The site on Immunity protein 8 of a Capnocytophaga polymorphic toxin system poses a problem of mixed chemistry. Its mostly helical surface sets charged and polar groups beside aromatic and aliphatic ones, and a binder must make up for the water it strips from any polar group it covers. Here a nanobody is varied against this target, with each mutant compared to the best design so far, called the parent sequence. All structures and outcomes are computed predictions about the interface, not measurements.

Target sequence: MKELLFEEDKEYVAIVEASKCRTYIGFIEALNEAFFIHTGQEPHINDTMWYIFSSDVGHRKIKMLFMRSGALKKLPIYDEIIADLIQWKRYWESENAKNQLEWEFC

Starting nanobody: QVQLQESGGGLVQPGGSLRLSCAASGTLVDNTVMGWYRQAPGKERELVASIYPTGNTYYAESVEGRFTISRDNVKNTLYLQMNSLKPEDTAMYYCRDRYRDSWGQGTQVTVSS

In silico complex, binder last:
């Protein structure tokens, strides 16, 4: 039986459309689009996290680029997104020493 | 349609404790991301703590180790246990359902000697 091998040093870059992050559901939808997640169901953060961090995608190093994010930093949702990213980084990096989650607002 | 009612605020001395409650209807506290926020006079509203459907939690650095968010899924109620209270914790505290973009009316916490 042939085992799948990860490209452990290869970073997956997800392009997240920040203009869609005006509501929390919009944020979840923007993540689903950035990671090509198509569940056929209403967006839910637990499903999105499962696909990103425990799916068949196989990416250990993940970078999220929030494009067109200038207005986002002024919205109340911004603190919620940062809280989620921090919590997700703690989770992901605790699961394997090679796991990495980073983000940048552009 | 979503209704969130906070209670449990009050006046307390530095080092004291309070437990805030948020009774919810029109939403399930374990099927959304629930949070506590606070707003001090003259300041922006800030996120204090969140609890996710899975039970995972987030805390702002200023309260980590002192505050505990929890929920009772049978009573459909969110809690914030606040220990080792400081004058800078003085604020109006709000409950929030992120999915429904809903806020409670707030409960005042005042920490003063």
């Amino acid at each position: 039986m042939k085992e799948l091998l990860f490209e452990e040093d290869k970073e997956y870059v997800a392009i997240v459309e920040a203009s869609k992050c005006r509501t929390y559901i919009g944020f979840i939808e923007a993540l689903n689009e950035a990671f090509f997640i198509h569940t056929g169901q209403e967006p839910h953060i637990n499903d999105t996290m499962w696909y990103i961090f425990s799916s068949d995608v196989g990416h250990r190093k993940i970078k999220m680029l929030f494009m067109r994010s200038g207005a986002l930093k002024k919205l109340p949702i911004y603190d919620e997104i940062i809280a989620d990213l921090i919590q997700w980084k703690r989770y992901w990096e605790s699961e394997n020493a090679k796991n990495q989650l980073e983000w940048e607002f552009c | 349609q979503v209704q969130l009612q906070e209670s449990g605020g009050g006046l307390v001395q530095p080092g004291g404790s309070l437990r805030l409650s948020c009774a919810a209807s029109g939403t399930l506290v374990d099927n959304t991301v629930m949070g506590w926020y606070r707003q001090a006079p003259g300041k922006e509203r800030e996120l204090v703590a969140s609890i996710y459907p899975t039970g995972n939690t987030y805390y702002a650095e200023s309260v980590e180790g002192r505050f505990t968010i929890s929920r009772d899924n049978v009573k459909n109620t969110l809690y914030l246990q606040m220990n080792s209270l400081k004058p800078e914790d003085t604020a109006m505290y709000y409950c929030r359902d992120r999915y429904r973009d809903s806020w409670g009316q707030g409960t005042q916490v005042t920490v003063s000697s």

Numbering runs sequentially along each chain, not by an antibody scheme. Residues belong to the binder unless assigned to the target.

## Y52E

Y52 in CDR2 lies against target D84 and hydrogen-bonds to it. Does the Y52E mutant gain or lose predicted affinity?

It loses a great deal, and no reliable bound arrangement emerges. In this setting, trading a hydrogen-bond donor for an acid near target D84 probably causes repulsion.

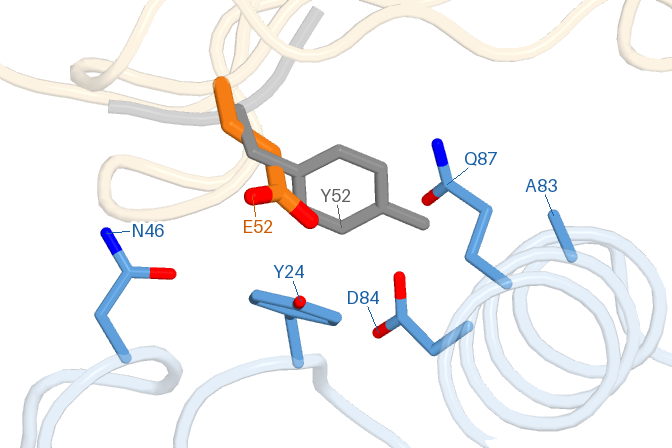
Y52E is shown near target Y24, D84 and Q87, with the old side chain gray, the new one orange and target residues blue. In every panel, a dashed line is a polar contact in that particular model; the text follows the consensus of the predictions, so the two can differ.

## N31R

N31 in CDR1 hydrogen-bonds to target H44. Should N31R be considered a downgrade from the parent sequence?

Yes, a predicted downgrade, with the binder's placement uncertain. Arginine may be too long to reproduce the amide's close polar contact.

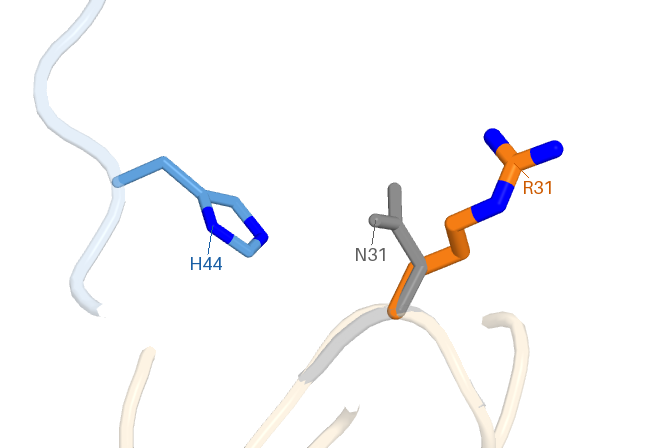
N31R is overlaid on the parent's pose beside target H44.

## P53N

P53 in CDR2 rests on target H44 and N46. Is P53N likely to reinforce the interaction?

No, the prediction is about the same, so proline stays. Asparagine touches and hydrogen-bonds to target N46, perhaps offsetting the lost contact with target H44.

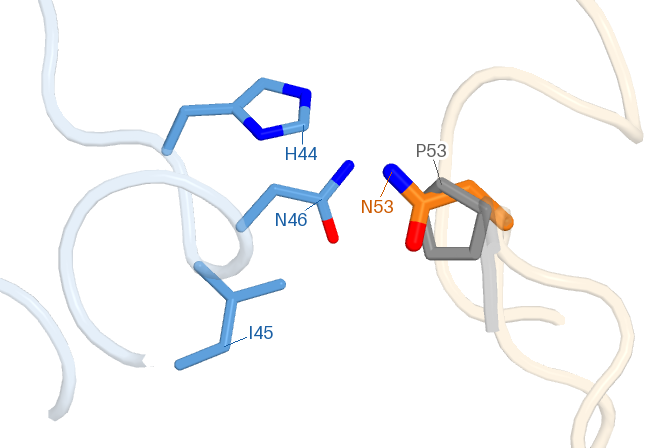
P53N is shown with target H44, I45 and N46.

## Y52E, P53G and Y99M

Y52 bonds to target D84, and P53 touches target H44 and N46. Y99 in CDR3 meets target Y24, I28 and H44 and hydrogen-bonds to the target's I45 backbone. Do Y52E, P53G and Y99M together strengthen or weaken the complex?

They strengthen the modelled complex, and this mutant becomes the parent sequence. E52 grazes target M49, G53 grazes target N46, and M99 nestles among target Y24, I25, I28, H44 and I45. Flexible methionine may suit this largely nonpolar patch, while glycine may let E52 avoid target D84, but no single substitution can be credited.

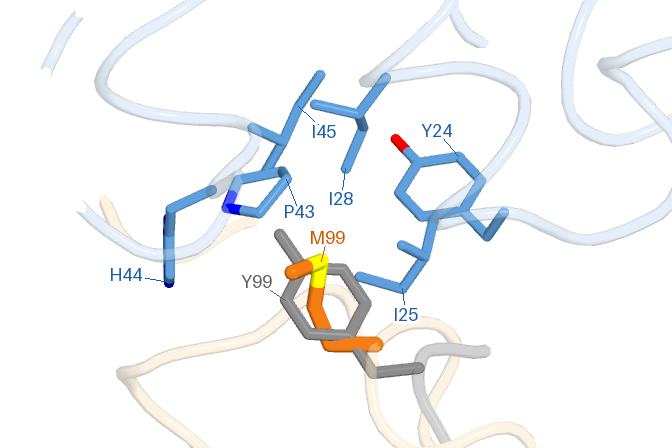
Y99M is shown among target Y24, I25, I28, H44 and I45.

## R98N

R98 in CDR3 lies against target Y24 and E80 and forms salt bridges with target E80 and D84. Does R98N gain or lose affinity?

Predicted affinity falls sharply, and the mutant cannot be placed with confidence. A short, neutral amide presumably cannot span the two acids or balance their charge.

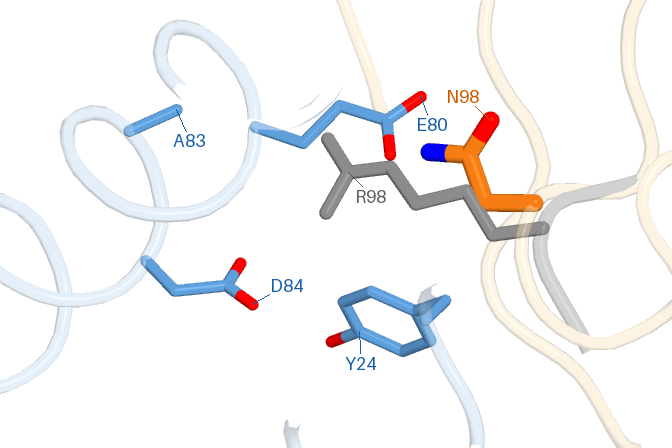
R98N is overlaid on the parent's pose near target Y24, E80 and D84.

## V33D

V33 in CDR1 sits against target Y24. Is V33D a downgrade?

Yes, a large predicted one, leaving no dependable pose. Burying a carboxylate against an aromatic ring probably costs hydration with little in return.

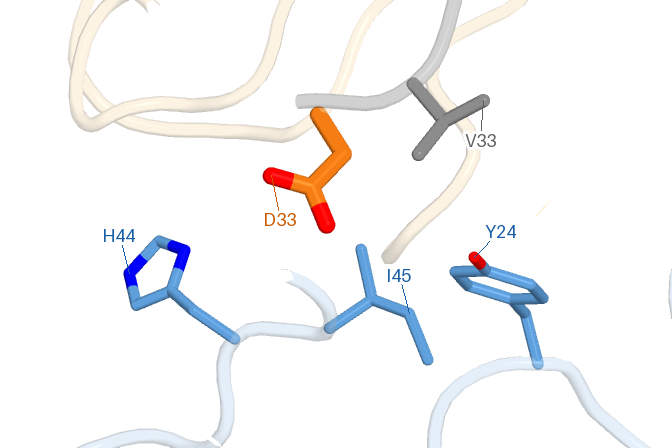
V33D is shown with target Y24, H44 and I45.

## N31Q

N31 now hydrogen-bonds to target H44 through both backbone and side chain. Is N31Q likely to reinforce the interaction?

No, it is predicted to undermine it. Only the backbone bond survives, suggesting that an extra methylene carries the amide past its partner.

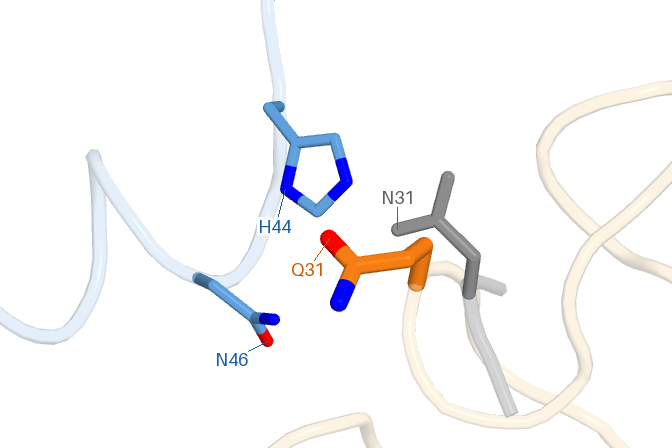
N31Q is shown with target H44 and N46.

## R96E

R96 in CDR3 forms a salt bridge with target E80. Does R96E strengthen or weaken the complex?

It greatly weakens the predicted complex, whose geometry becomes uncertain. Reversing the charge likely turns attraction to target E80 into repulsion.

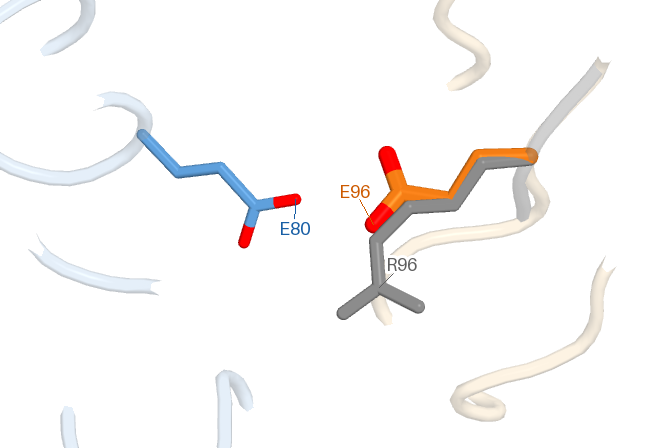
R96E is overlaid on the parent's pose beside target E80.

## G53Y, Y58I and R98N

G53 brushes target N46, Y58 in CDR2 covers target A83 and I86, and R98 engages target Y24, E80 and D84. Does a mutant with G53Y, Y58I and R98N gain or lose affinity?

It is predicted to lose heavily, with no trustworthy placement. R98N was very damaging alone and could explain this, so the other substitutions cannot be judged.

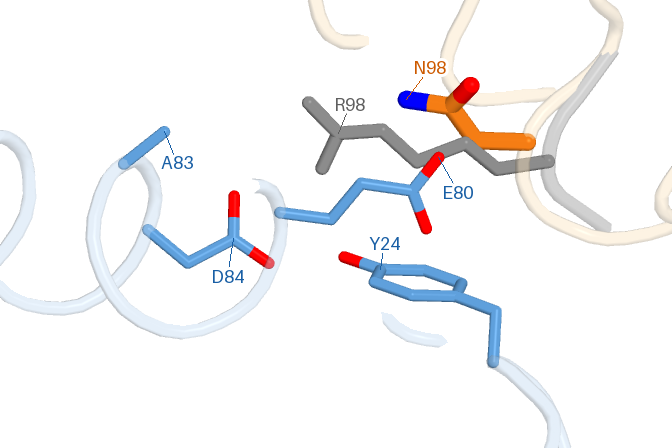
R98N is superimposed on the parent's pose near target Y24, E80 and D84.

## D30S, N56G and M99Y

D30 in CDR1 has no steady partner, N56 in CDR2 leans on target Q87, and M99 occupies the patch around target I25 and I28. Should D30S, N56G and M99Y together be considered a downgrade?

Yes, the computed result is worse. Y99 hydrogen-bonds to the target's I45 backbone, and the binder shifts, bringing Y58 onto target Q87 and W103 onto target P76. Meanwhile N31 loses its backbone bond to target H44, and V33 leaves target Y24. The bulkier tyrosine may displace CDR1, though its effect is not isolated.

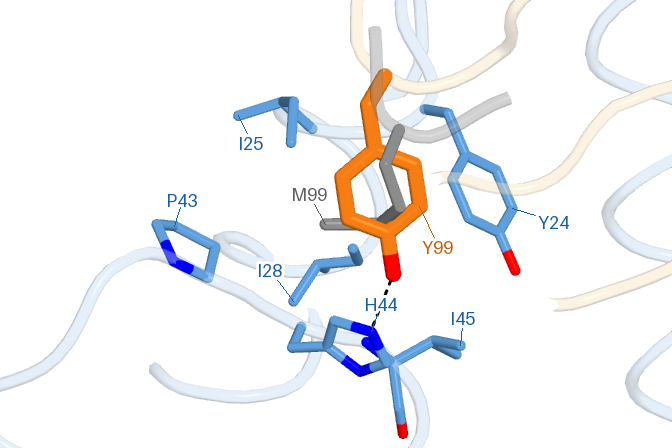
M99Y is shown among target Y24, I25, I28, H44 and I45.

## T54R

T54 in CDR2 makes no lasting contact with the target. Is T54R likely to reinforce the interaction?

Yes, reinforcement is predicted, and this mutant becomes the parent sequence. R54 lies against target Y91 and hydrogen-bonds to it, apparently reaching across a gap that threonine cannot.

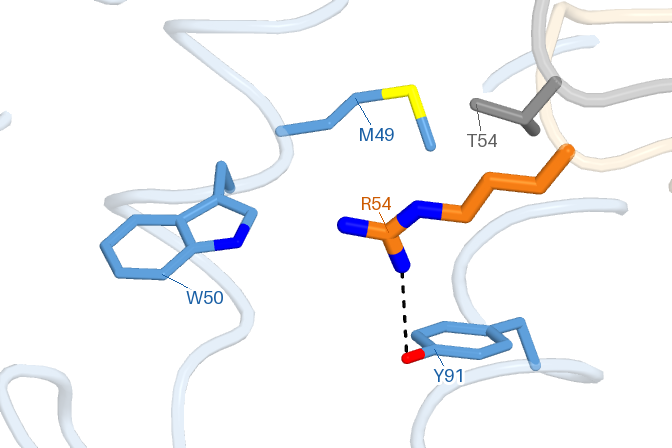
T54R is shown with target M49, W50 and Y91.

## N56G

N56 rests on target Q87. Does N56G alone strengthen or weaken the complex?

It strengthens the modelled complex and is carried forward. G56 only skims target Q87, while E52 settles onto target M49. Glycine's backbone freedom may help CDR2 seat itself.

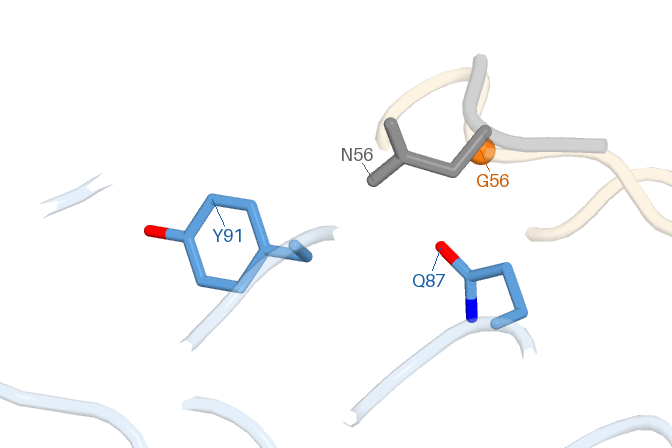
N56G is shown with target Q87 and Y91.

## D30S, T32D and R96K

D30 now grazes target N46, T32 in CDR1 has no regular contact, and R96 pairs with target E80. Does combining D30S, T32D and R96K gain or lose affinity?

Neither; predicted affinity is conserved, and the parent sequence stays. K96 keeps the salt bridge, D32 hydrogen-bonds to target H44, and the N31 backbone bonds to target N46. These gains may be cancelled as N31 loses a bond to target H44 and V33 loses contact with target I45.

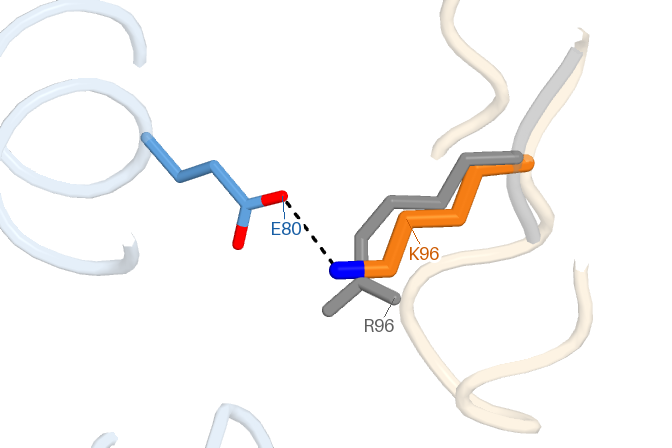
R96K is shown beside target E80.

## G56A

G56 lightly touches target Q87. Should G56A be considered a downgrade?

Yes, a severe one in the prediction. A56 presses on target Q87, the T57 backbone bonds to that same residue, and E64 pairs with target R90, while V33 leaves target I45. These contacts do not explain so large a loss. Possibly the loop needs a backbone conformation that glycine and asparagine adopt more readily than alanine.

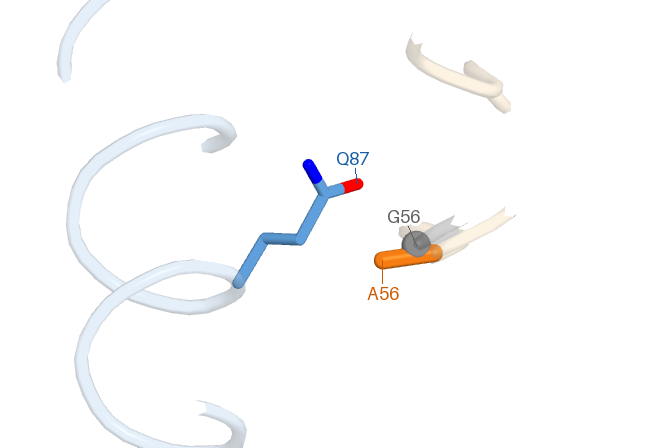
G56A is shown beside target Q87.

## R96K

R96 is salt-bridged to target E80. Is R96K alone likely to reinforce the interaction?

No, it is predicted to undermine it badly, with no convincing pose. Arginine's broad guanidinium group may hold the acid more securely. Lysine was tolerated alongside D30S and T32D, which suggests that one or both compensated.

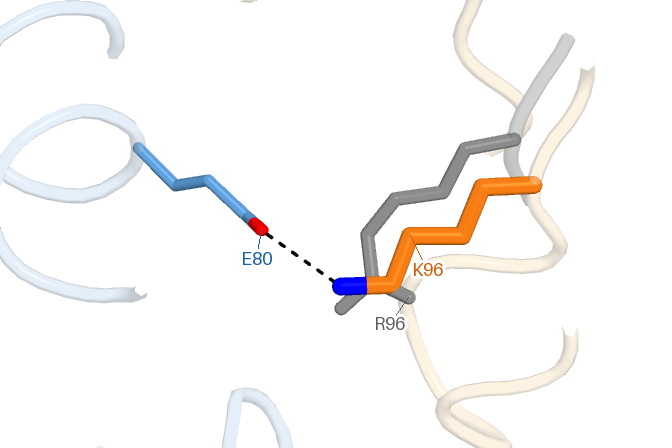
R96K is shown with target E80.

## V33T

V33 contacts target Y24 and I45. Does V33T strengthen or weaken the complex?

It weakens the modelled complex. T33 only brushes target Y24, I45 and D84, although E52 gains contact with target Q87. Threonine has nearly valine's shape, so replacing a methyl with a hydroxyl at a nonpolar contact is the likely cost.

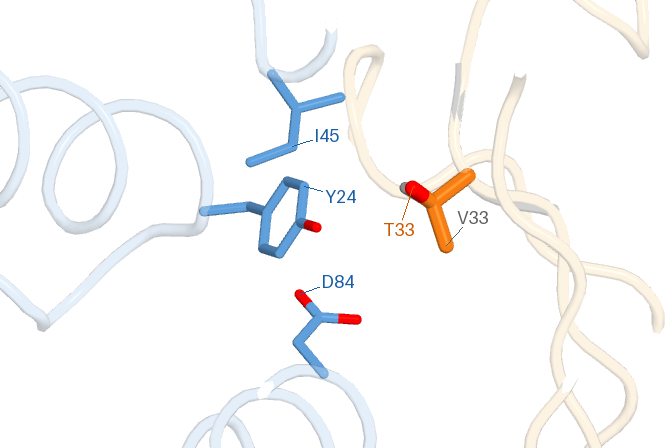
V33T is shown with target Y24, I45 and D84.

## N31L, E52Y and R54N

N31 hydrogen-bonds to target H44 and N46, while E52 and R54 both now rest on target M49. Does a mutant with N31L, E52Y and R54N gain or lose affinity?

Its expected affinity drops steeply. Y52 hydrogen-bonds to target D84 and touches target Q87. L31 contacts target N46, with a backbone bond, but loses target H44, and N54 scarcely reaches target M49, Q87 and Y91. The losses at positions 31 and 54 may outweigh tyrosine's new bonds, though the effects cannot be separated.

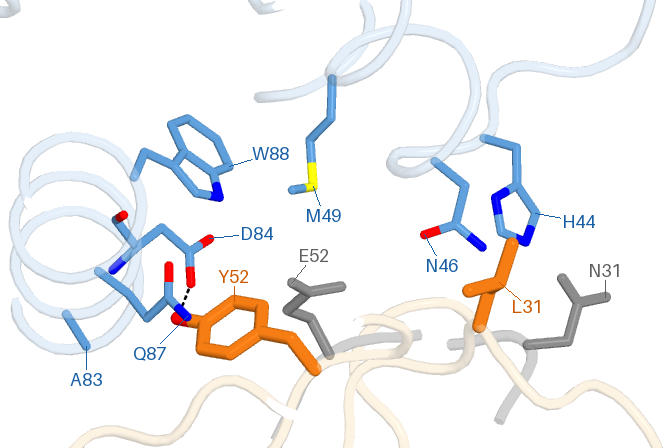
E52Y and N31L are shown with target H44, N46, M49, D84 and Q87.

## N31R in the current parent sequence

N31 bonds to target N46 as well as target H44. Is N31R a downgrade in this setting?

Yes, a large predicted downgrade. Only the backbone bond to target H44 remains, while V33 parts from target I45 and E52 from target M49. The long side chain probably pries neighbouring contacts apart.

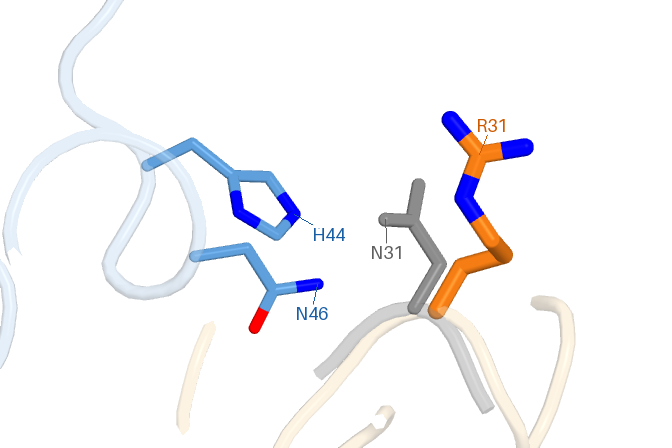
N31R is shown with target H44 and N46.

## L28I

L28 in CDR1 has no persistent target contact. Is L28I likely to reinforce the interaction?

No, predicted binding is left as is, and leucine stays. Isoleucine also lies clear of the target, which probably explains the indifference.

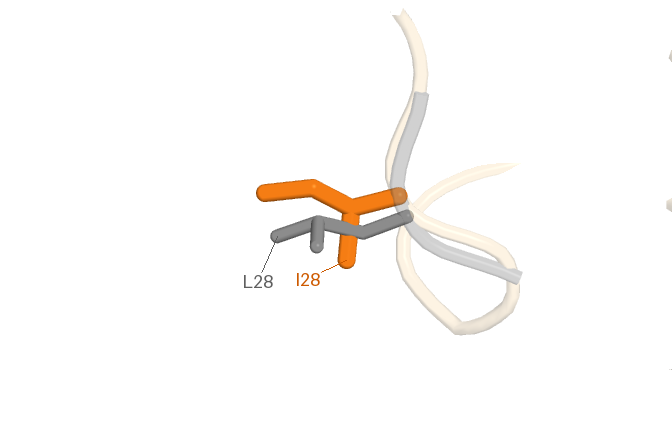
L28I is shown with no target residue close enough to draw.

## What the target asks of a binder

The best design carries Y52E, P53G, T54R, N56G and Y99M. It is predicted to bind far better than the start, with moderate confidence in its interface.

Final sequence: QVQLQESGGGLVQPGGSLRLSCAASGTLVDNTVMGWYRQAPGKERELVASIEGRGGTYYAESVEGRFTISRDNVKNTLYLQMNSLKPEDTAMYYCRDRMRDSWGQGTQVTVSS

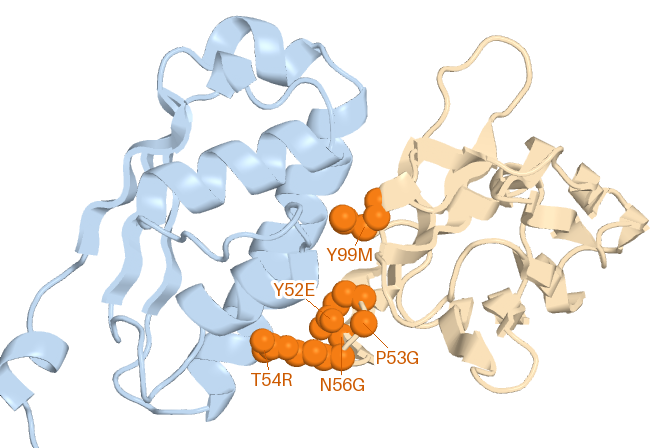
The final complex shows the target in pale blue, the binder in pale orange and the changed side chains as orange spheres.

The predictions favor arginines at 96 and 98, facing target E80 and, for R98, target D84. Framework Y37 also hydrogen-bonds to target E80, and Y58 covers target A83 and I86, though neither tyrosine is tested alone. Around target Y24 and I45, they favor nonpolar side chains: valine at 33 and, on evidence from combined substitutions, methionine at 99. Beside target H44 and N46, they favor the short amide of N31.

In CDR2, the predictions favor arginine's reach at 54 and glycine at 56, with E52 succeeding only in the company of G53 and M99. They argue against longer side chains at 31, polarity at 33, alanine at 56 and loss of positive charge at 96 or 98, and even lysine at 96 is tolerated only alongside other changes.